# Substitutions in a minibinder against an ACT domain-containing protein

The target was an ACT domain-containing protein from Alphaproteobacteria.

Target sequence: MTAFLGASPVSNYQIVSCFSVSAAVDPSVMPRVMAVFAQLGFVPDKWYSTIDGLDGDKLIIDIQMGGLNGSQAEHLAQSIRQIVQVDTVLTSEKRPLATLAHD

Starting binder sequence: MNFFREFVRLLAKRLGKDVEVDEDMSPEELLRIADELVYSSPNALRVIQSMQKDYQEIFRRAARERAGEEEEEEEEEED

This is the structural model for those sequences.
Amino acid sequence: MTAFLGASPVSNYQIVSCFSVSAAVDPSVMPRVMAVFAQLGFVPDKWYSTIDGLDGDKLIIDIQMGGLNGSQAEHLAQSIRQIVQVDTVLTSEKRPLATLAHD
Amino acid sequence: MNFFREFVRLLAKRLGKDVEVDEDMSPEELLRIADELVYSSPNALRVIQSMQKDYQEIFRRAARERAGEEEEEEEEEED
């Protein structure tokens, strides 16, 4: 095998870490979760929250952030789990396929 | 960093509270202010939920400014 050519960079796309937080309906939960990101110097890309309509007793916060490795994402999730009002934190990853977004 | 300060300032504004938020405040101090705001305001949960697109703008602005500042400070010497 002779010389290898380096692969072209395709670094415009990042893996997106997704966090789904389920917590008690308490107005302090939102700023507490945000503070975790702020303390670690991370800026979320997307942030959606809703109150579960069943009995109105669960706050769901869906957060997305690109550029995290697996260790960083796990650290964020564990930090969020330490918030007393938080019941669960589900994590997942998705790969943004920008070419699909362009039709 | 700057996004949480802006969030606390916007939250205070939406709740009709006059709160001083210093540039040097730590996330822990900002959180204490936010905690007082939300527990002193009976509408806090509804206001927080109504701020959904404000969150997106705050986060997007913070990420853009951080990326722009880093680009300007790096010495690439290409243009």

All structures and outcomes below were predicted computationally, and none was tested by experiment.

## The target's strand and neighboring helix

The first candidate, Q49L+Q52N+Y55I, ranked better than the starting design and became the current lead. All three substitutions lay in binder helix 3. L49 gave up a hydrogen bond to target S49 and lay along target S49, T50 and I51, while the shorter N52 still bonded to the S49 backbone. I55 kept target M34 and W47 but lost M30, and binder Q56 gained a hydrogen bond to the target's W47 backbone. A closer fit along the strand may explain the gain, though no substitution was isolated.

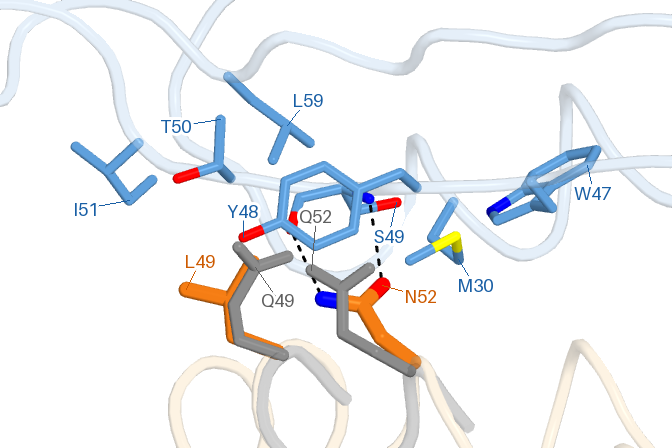
Q49L and Q52N beside target W47 to I51, with old side chains in gray, new ones in orange and target residues in blue. Each close-up shows one of several predicted models, with close polar atoms joined by dashes; only those that persist from model to model count as bonds in the text.

F7V+V38L+L49F+F59H was predicted to be deleterious and was dropped. In binder helix 1, V7 lost target P31, while L38 in helix 2 traded target S28 for P31. F49 extended to target L59, and H59 kept the contacts of the phenylalanine. The smaller side chain at position 7, or a polar ring against the target's nonpolar M34, P44 and W47, may have been responsible.

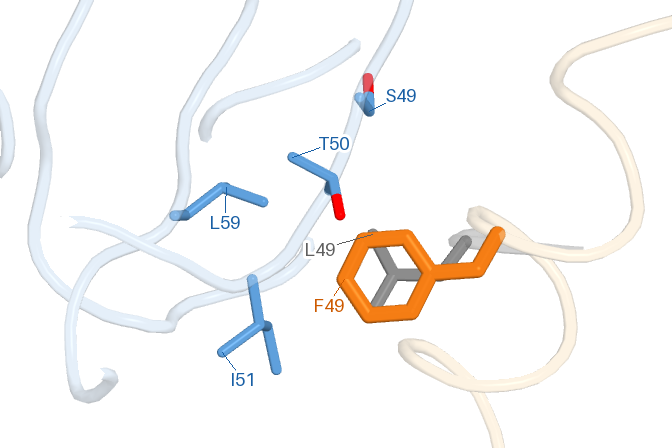
L49F beside target S49, T50, I51 and L59.

F7M+V38I+L49M was predicted to be neutral, leaving the current lead in place. Each new side chain kept the old contacts and reached further: M7 to target M30, I38 to target P31 and M49 to target L59. Broader nonpolar contact did not in itself raise the ranking.

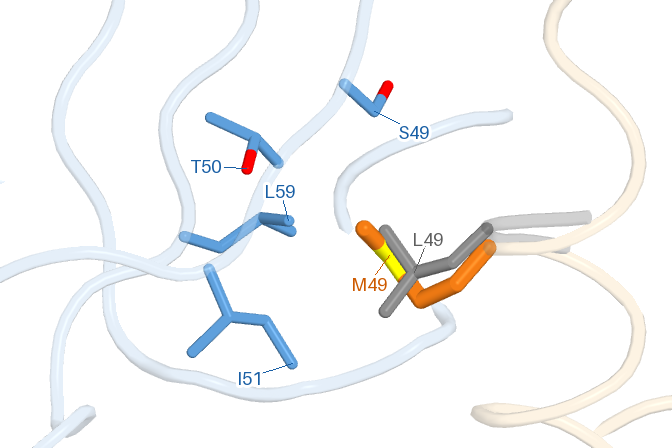
L49M with target S49, T50, I51 and L59.

The calculation disfavored F4V+A34W+Q56R. Binder F4 had spanned target P31, M34, A35 and A38, whereas valine reached only M34 and A35. W34 added a hydrogen bond to the target's P27 backbone, but binder F7, L31 and V38 each lost a contact, suggesting that the bulky ring disturbed its neighbors. R56 gave up the backbone bond to target W47 and only grazed D45. Any of these changes could have contributed.

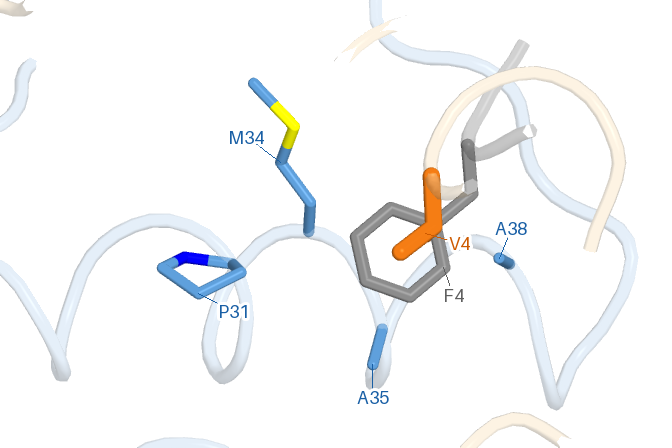
F4V against target P31, M34, A35 and A38.

F7M+P27L+I48M ranked about level with the current lead and was not kept. M7 met target P31 and M34 as phenylalanine had, and L27 in binder helix 2 added target A35. M48 stayed on target M30 while shifting from P27 to P31. These sites appeared to tolerate some exchange among nonpolar side chains.

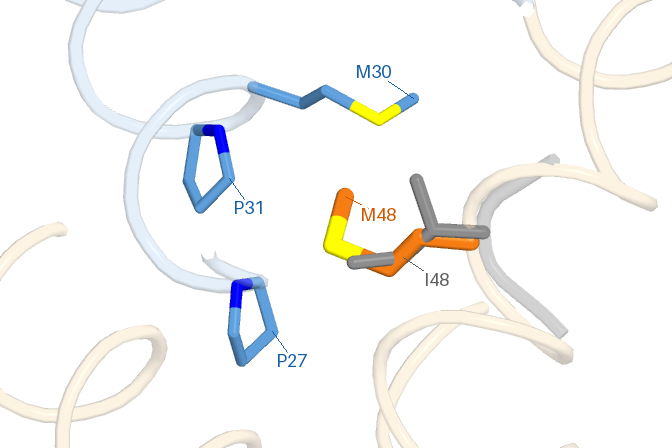
I48M near target P27, M30 and P31.

## Both ends of the target helix

F3M+N52D+Q56H was expected neither to help nor to hurt, and the current lead stood. M3 retained target M34, F37 and A38 but not V43. D52 added a hydrogen bond to the target's S49 side chain, and H56 kept the W47 backbone bond while resting against target K46, W47 and Y48. Contacts lost by binder I48 and L49 may have offset these additions.

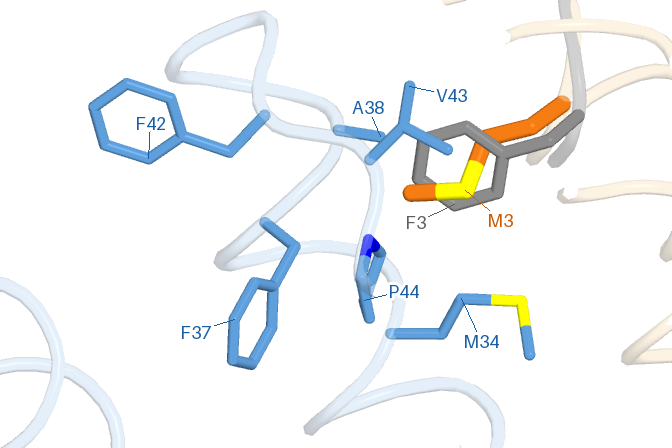
F3M among target M34, F37, A38 and V43.

F3M+I48Q+A63M+R66T was favored by the calculation, and all four substitutions entered the current lead. M3 preserved the phenylalanine's contacts. Q48 stayed on target M30, added P31 and formed a hydrogen bond to the P27 backbone, which isoleucine's side chain cannot do. Farther along helix 3, M63 settled against target V43, which alanine had only brushed, while T66 lost the arginine's bond to the target's G41 backbone. The new contacts plausibly outweighed that loss, but their contributions could not be separated.

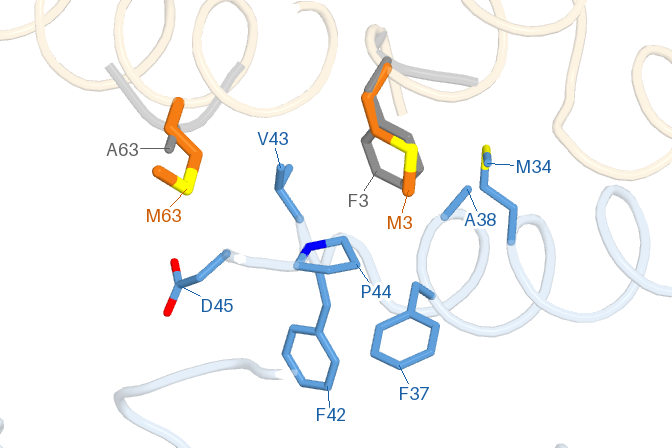
F3M and A63M around target M34, F37, A38 and V43.

M3A+Q48A+N52T was predicted to impair binding. A3 made no lasting contact where methionine had covered target M34, F37, A38 and V43. A48 retained only target M30 and T52 only target Y48, each losing a backbone hydrogen bond. The short side chains probably left too much of the target uncovered, particularly its nonpolar surface.

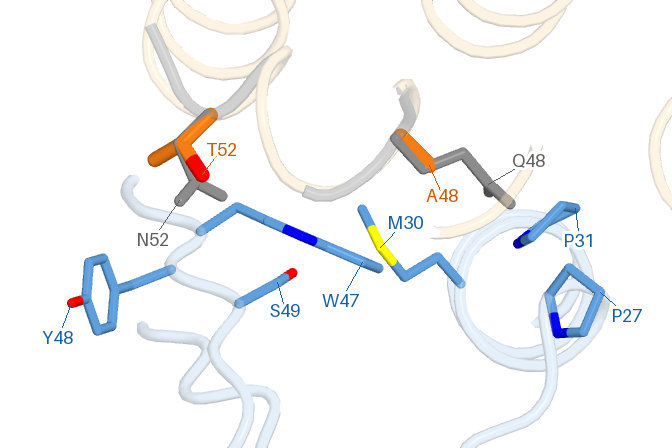
N52T and Q48A with target P27, M30, P31, Y48 and S49.

M1S+Q48L+Q56N was predicted to improve binding and was carried forward as the current lead. At the binder's N terminus, S1 rested on target A38, which methionine had scarcely reached. L48 gave up the glutamine's hydrogen bond and lay against target P27 and M30. N56 kept the backbone bond to target W47 but lost D45 and K46. Leucine may suit a proline and methionine surface because it avoids the cost of burying an amide, although its effect was not isolated.

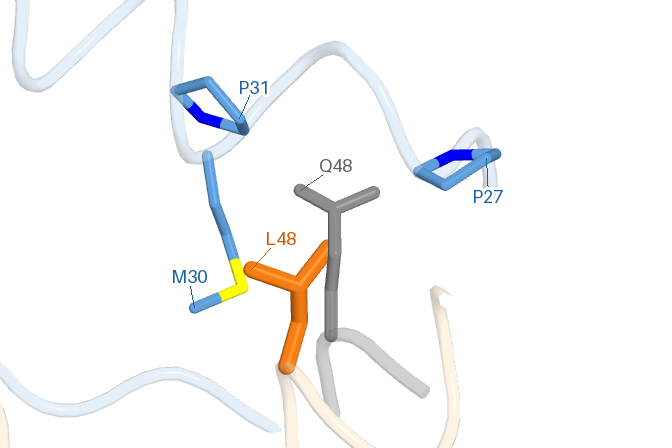
Q48L against target P27, M30 and P31.

S1K+M3I+E28D ranked worse than the current lead. K1 left target A38, and D28 lost a marginal contact with target Q39. I3 kept target A38 and V43 but no longer reached M34 or F37, and binder F4 and P27 also came away from target A38. Isoleucine, which branches next to the backbone, may lack the reach that this patch requires.

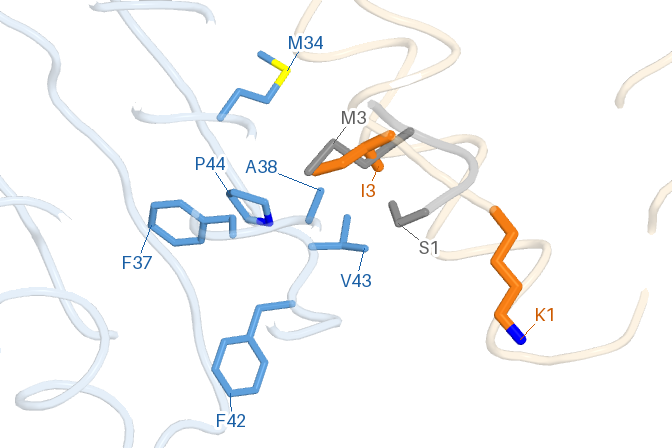
M3I and S1K near target M34, F37, A38 and V43.

A34Q+L48H+E77D was strongly disfavored by the calculation. Q34 still touched target P31, H48 kept target M30 while exchanging P27 for P31, and binder Y39 lost its packing against target D26. Position 77, in the binder's acidic tail, remained off the interface. These modest shifts did not explain the size of the drop, though crowding polar groups around the nonpolar target P31 was a possible cause.

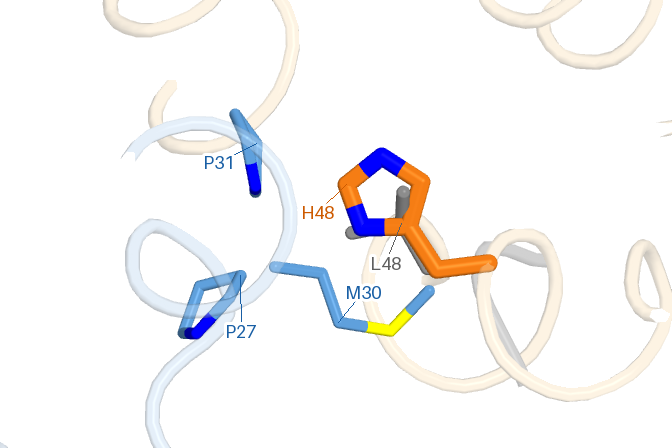
L48H beside target P27, M30 and P31.

## The polar rim and the surface around target W47

V21L+D35E+M63A+D79N left the ranking about the same and was not adopted. E35 preserved the aspartate's salt bridge to target R32, and binder loop positions 21 and 79 had no stable contact before or after. A63 lost target V43 without evident cost, suggesting that methionine there was not essential.

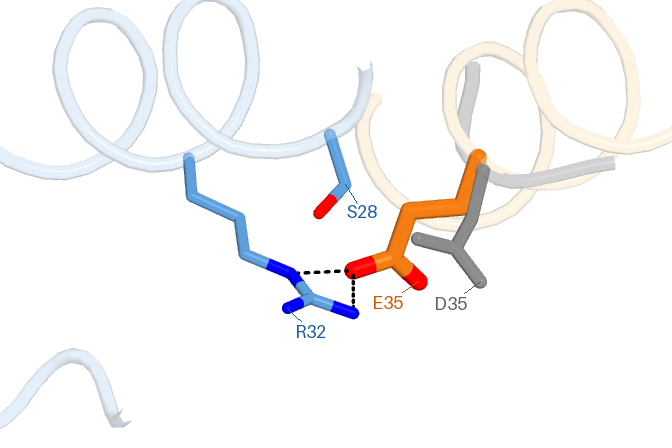
D35E with target S28 and R32.

For R32E+F59L+D79N, the predicted effect was neutral, so the current lead was retained. Binder F59 had covered target M34, V43, P44 and W47, whereas leucine touched P44 and K46. Binder positions 32 and 79 stayed clear of the target. The contacts did not explain why the smaller footprint was tolerated.

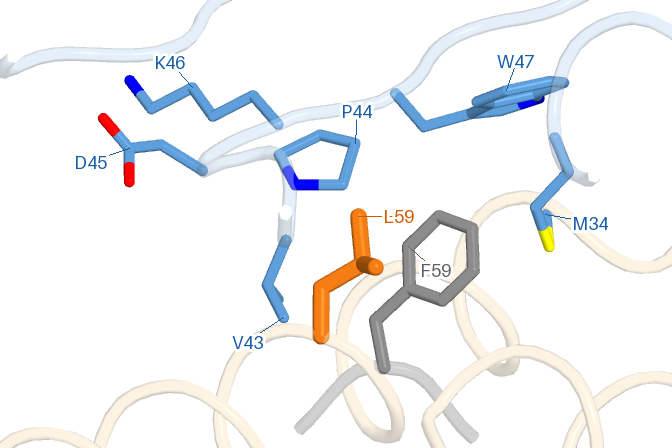
F59L among target M34, V43, P44, K46 and W47.

F4L+N52K+F59Y ranked far worse. L4 lost target P31, and K52 lost both packing and the backbone bond at target S49. Y59 no longer touched target V43, and binder M3 slipped off target M34. Poorer packing by helix 1, a charge against the strand or a hydroxyl in a nonpolar site could each have contributed.

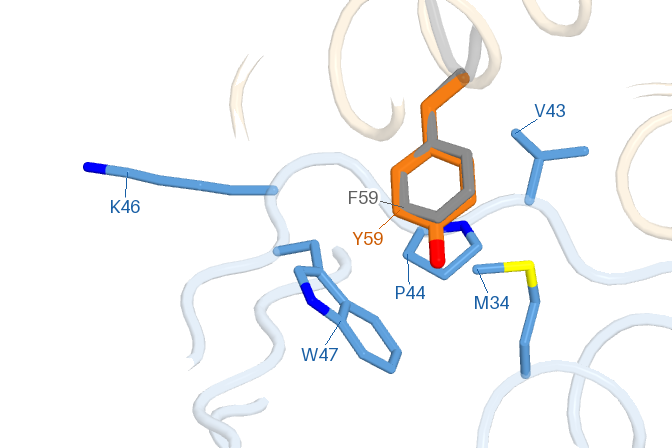
F59Y beside target M34, V43, P44 and W47.

The calculation neither favored nor disfavored L31N+Y39Q+E77A, which was set aside. N31 kept target A35 but lost P31 and R32. Glutamine at binder position 39 abandoned the tyrosine's hydrogen bonds and packing with target D26 and S28, while A77 remained away from the target. These helix 2 contacts therefore seemed to contribute little overall.

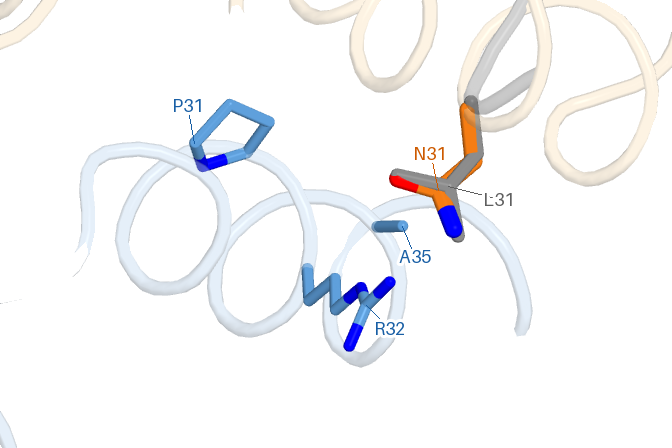
L31N near target P31, R32 and A35.

I55T+F59V+E77S was expected to hurt binding. T55 kept only target W47 and V59 only target P44, so neither reached target M34, and S77 made no stable contact. Since leucine at position 59 had also lost that methionine without penalty, the likelier cause was the polar residue at 55 or the thinning of both sites together.

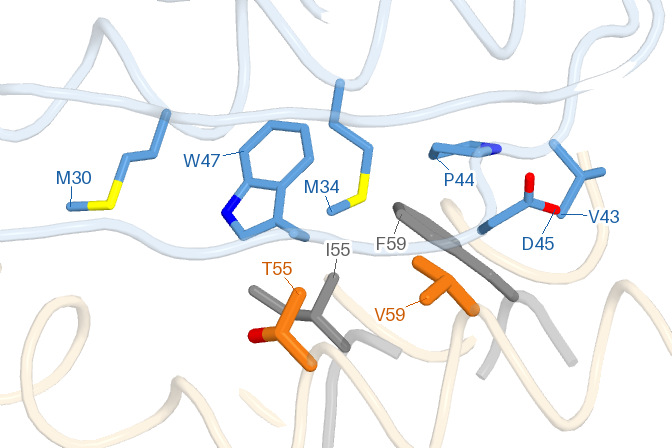
F59V and I55T with target M34, V43, P44 and W47.

M3F+N52Q+D79N, which restored two starting residues, was predicted to be neutral and did not replace the current lead. F3 covered the same patch as methionine and added target P44. Q52 bonded to the target backbone at W47 as well as S49, while binder L49 lost target T50 and N79 stayed out of contact. Positions 3 and 52 each appeared to accept either residue.

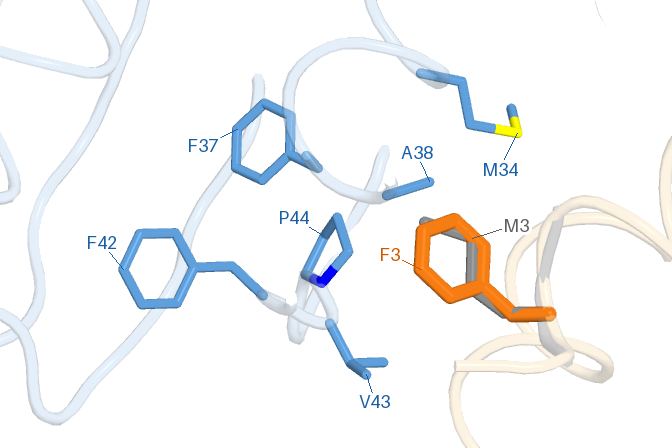
M3F among target M34, F37, A38, V43 and P44.

D35E+N52I+E77T ranked about the same as the current lead and was not carried forward. E35 again paired with target R32, and T77 lay off the interface. I52 lost the backbone bond to target S49 but packed against W47 and S49, and binder F4 lost target P31. Neither lost interaction seemed indispensable, perhaps because new packing by binder I52, N56 and M63 compensated.

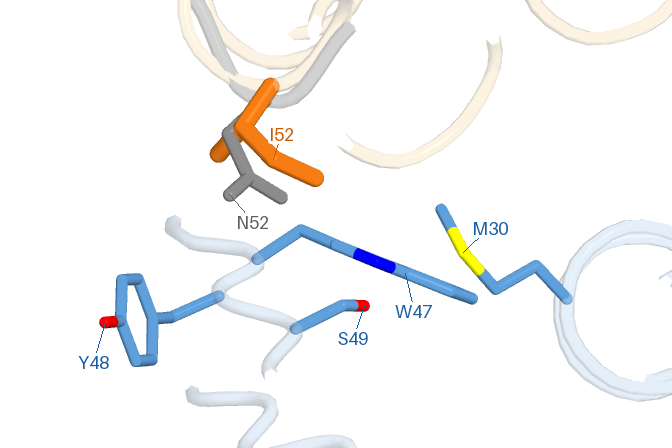
N52I beside target W47, Y48 and S49.

## The interface as a whole

The best design carried M1S+F3M+I48L+Q49L+Q52N+Y55I+Q56N+A63M+R66T. It ranked far better than the start, and its interface was predicted with confidence.

Final binder sequence: SNMFREFVRLLAKRLGKDVEVDEDMSPEELLRIADELVYSSPNALRVLLSMNKDINEIFRRAMRETAGEEEEEEEEEED

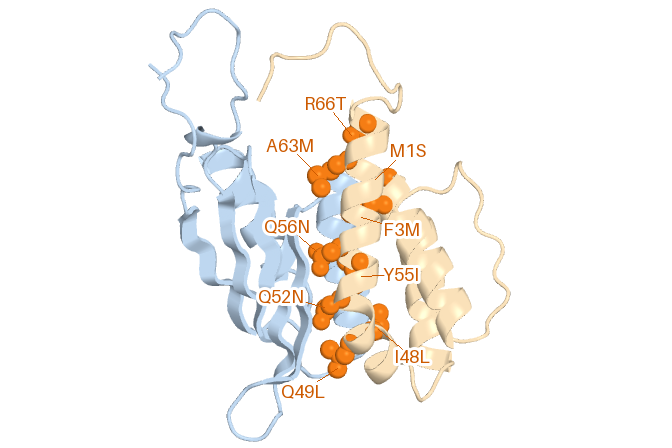
The final complex, with the target in pale blue, the binder in pale orange and side chains that differ from the start as orange spheres.

The predictions favored a binder that covered the target's nonpolar surface from P27 through M34 to V43 and W47, with helix 3 lying along the target strand. Because substitutions always came in groups, preferences at single positions remain inferences. In binder helix 1, the favored residues were methionine or phenylalanine at positions 3 and 7, and phenylalanine at 4. In helix 3, they were leucine at 48, leucine or methionine at 49, isoleucine at 55 and phenylalanine at 59, where leucine was tolerated.

Among polar contacts, the predictions favored a side chain at binder position 56 able to hydrogen-bond to the target's W47 backbone. Position 52 accepted asparagine, aspartate or glutamine bonded to the target's S49 backbone, or isoleucine packed there instead. Either acidic residue at 35 paired with target R32, while the contacts of binder L31, Y39 and M63 appeared dispensable.

The disfavored candidates pointed to what to avoid in the binder: alanine or isoleucine at 3, smaller residues at 4, valine at 7, and large replacements for A34 opposite target P31. In helix 3, they contained alanine or histidine at 48, threonine or lysine at 52, threonine at 55, arginine at 56, and valine or a polar ring at 59. Overall, the predictions favored well-fitted nonpolar side chains around target P31 and M34 over simply adding contacts or hydrogen bonds.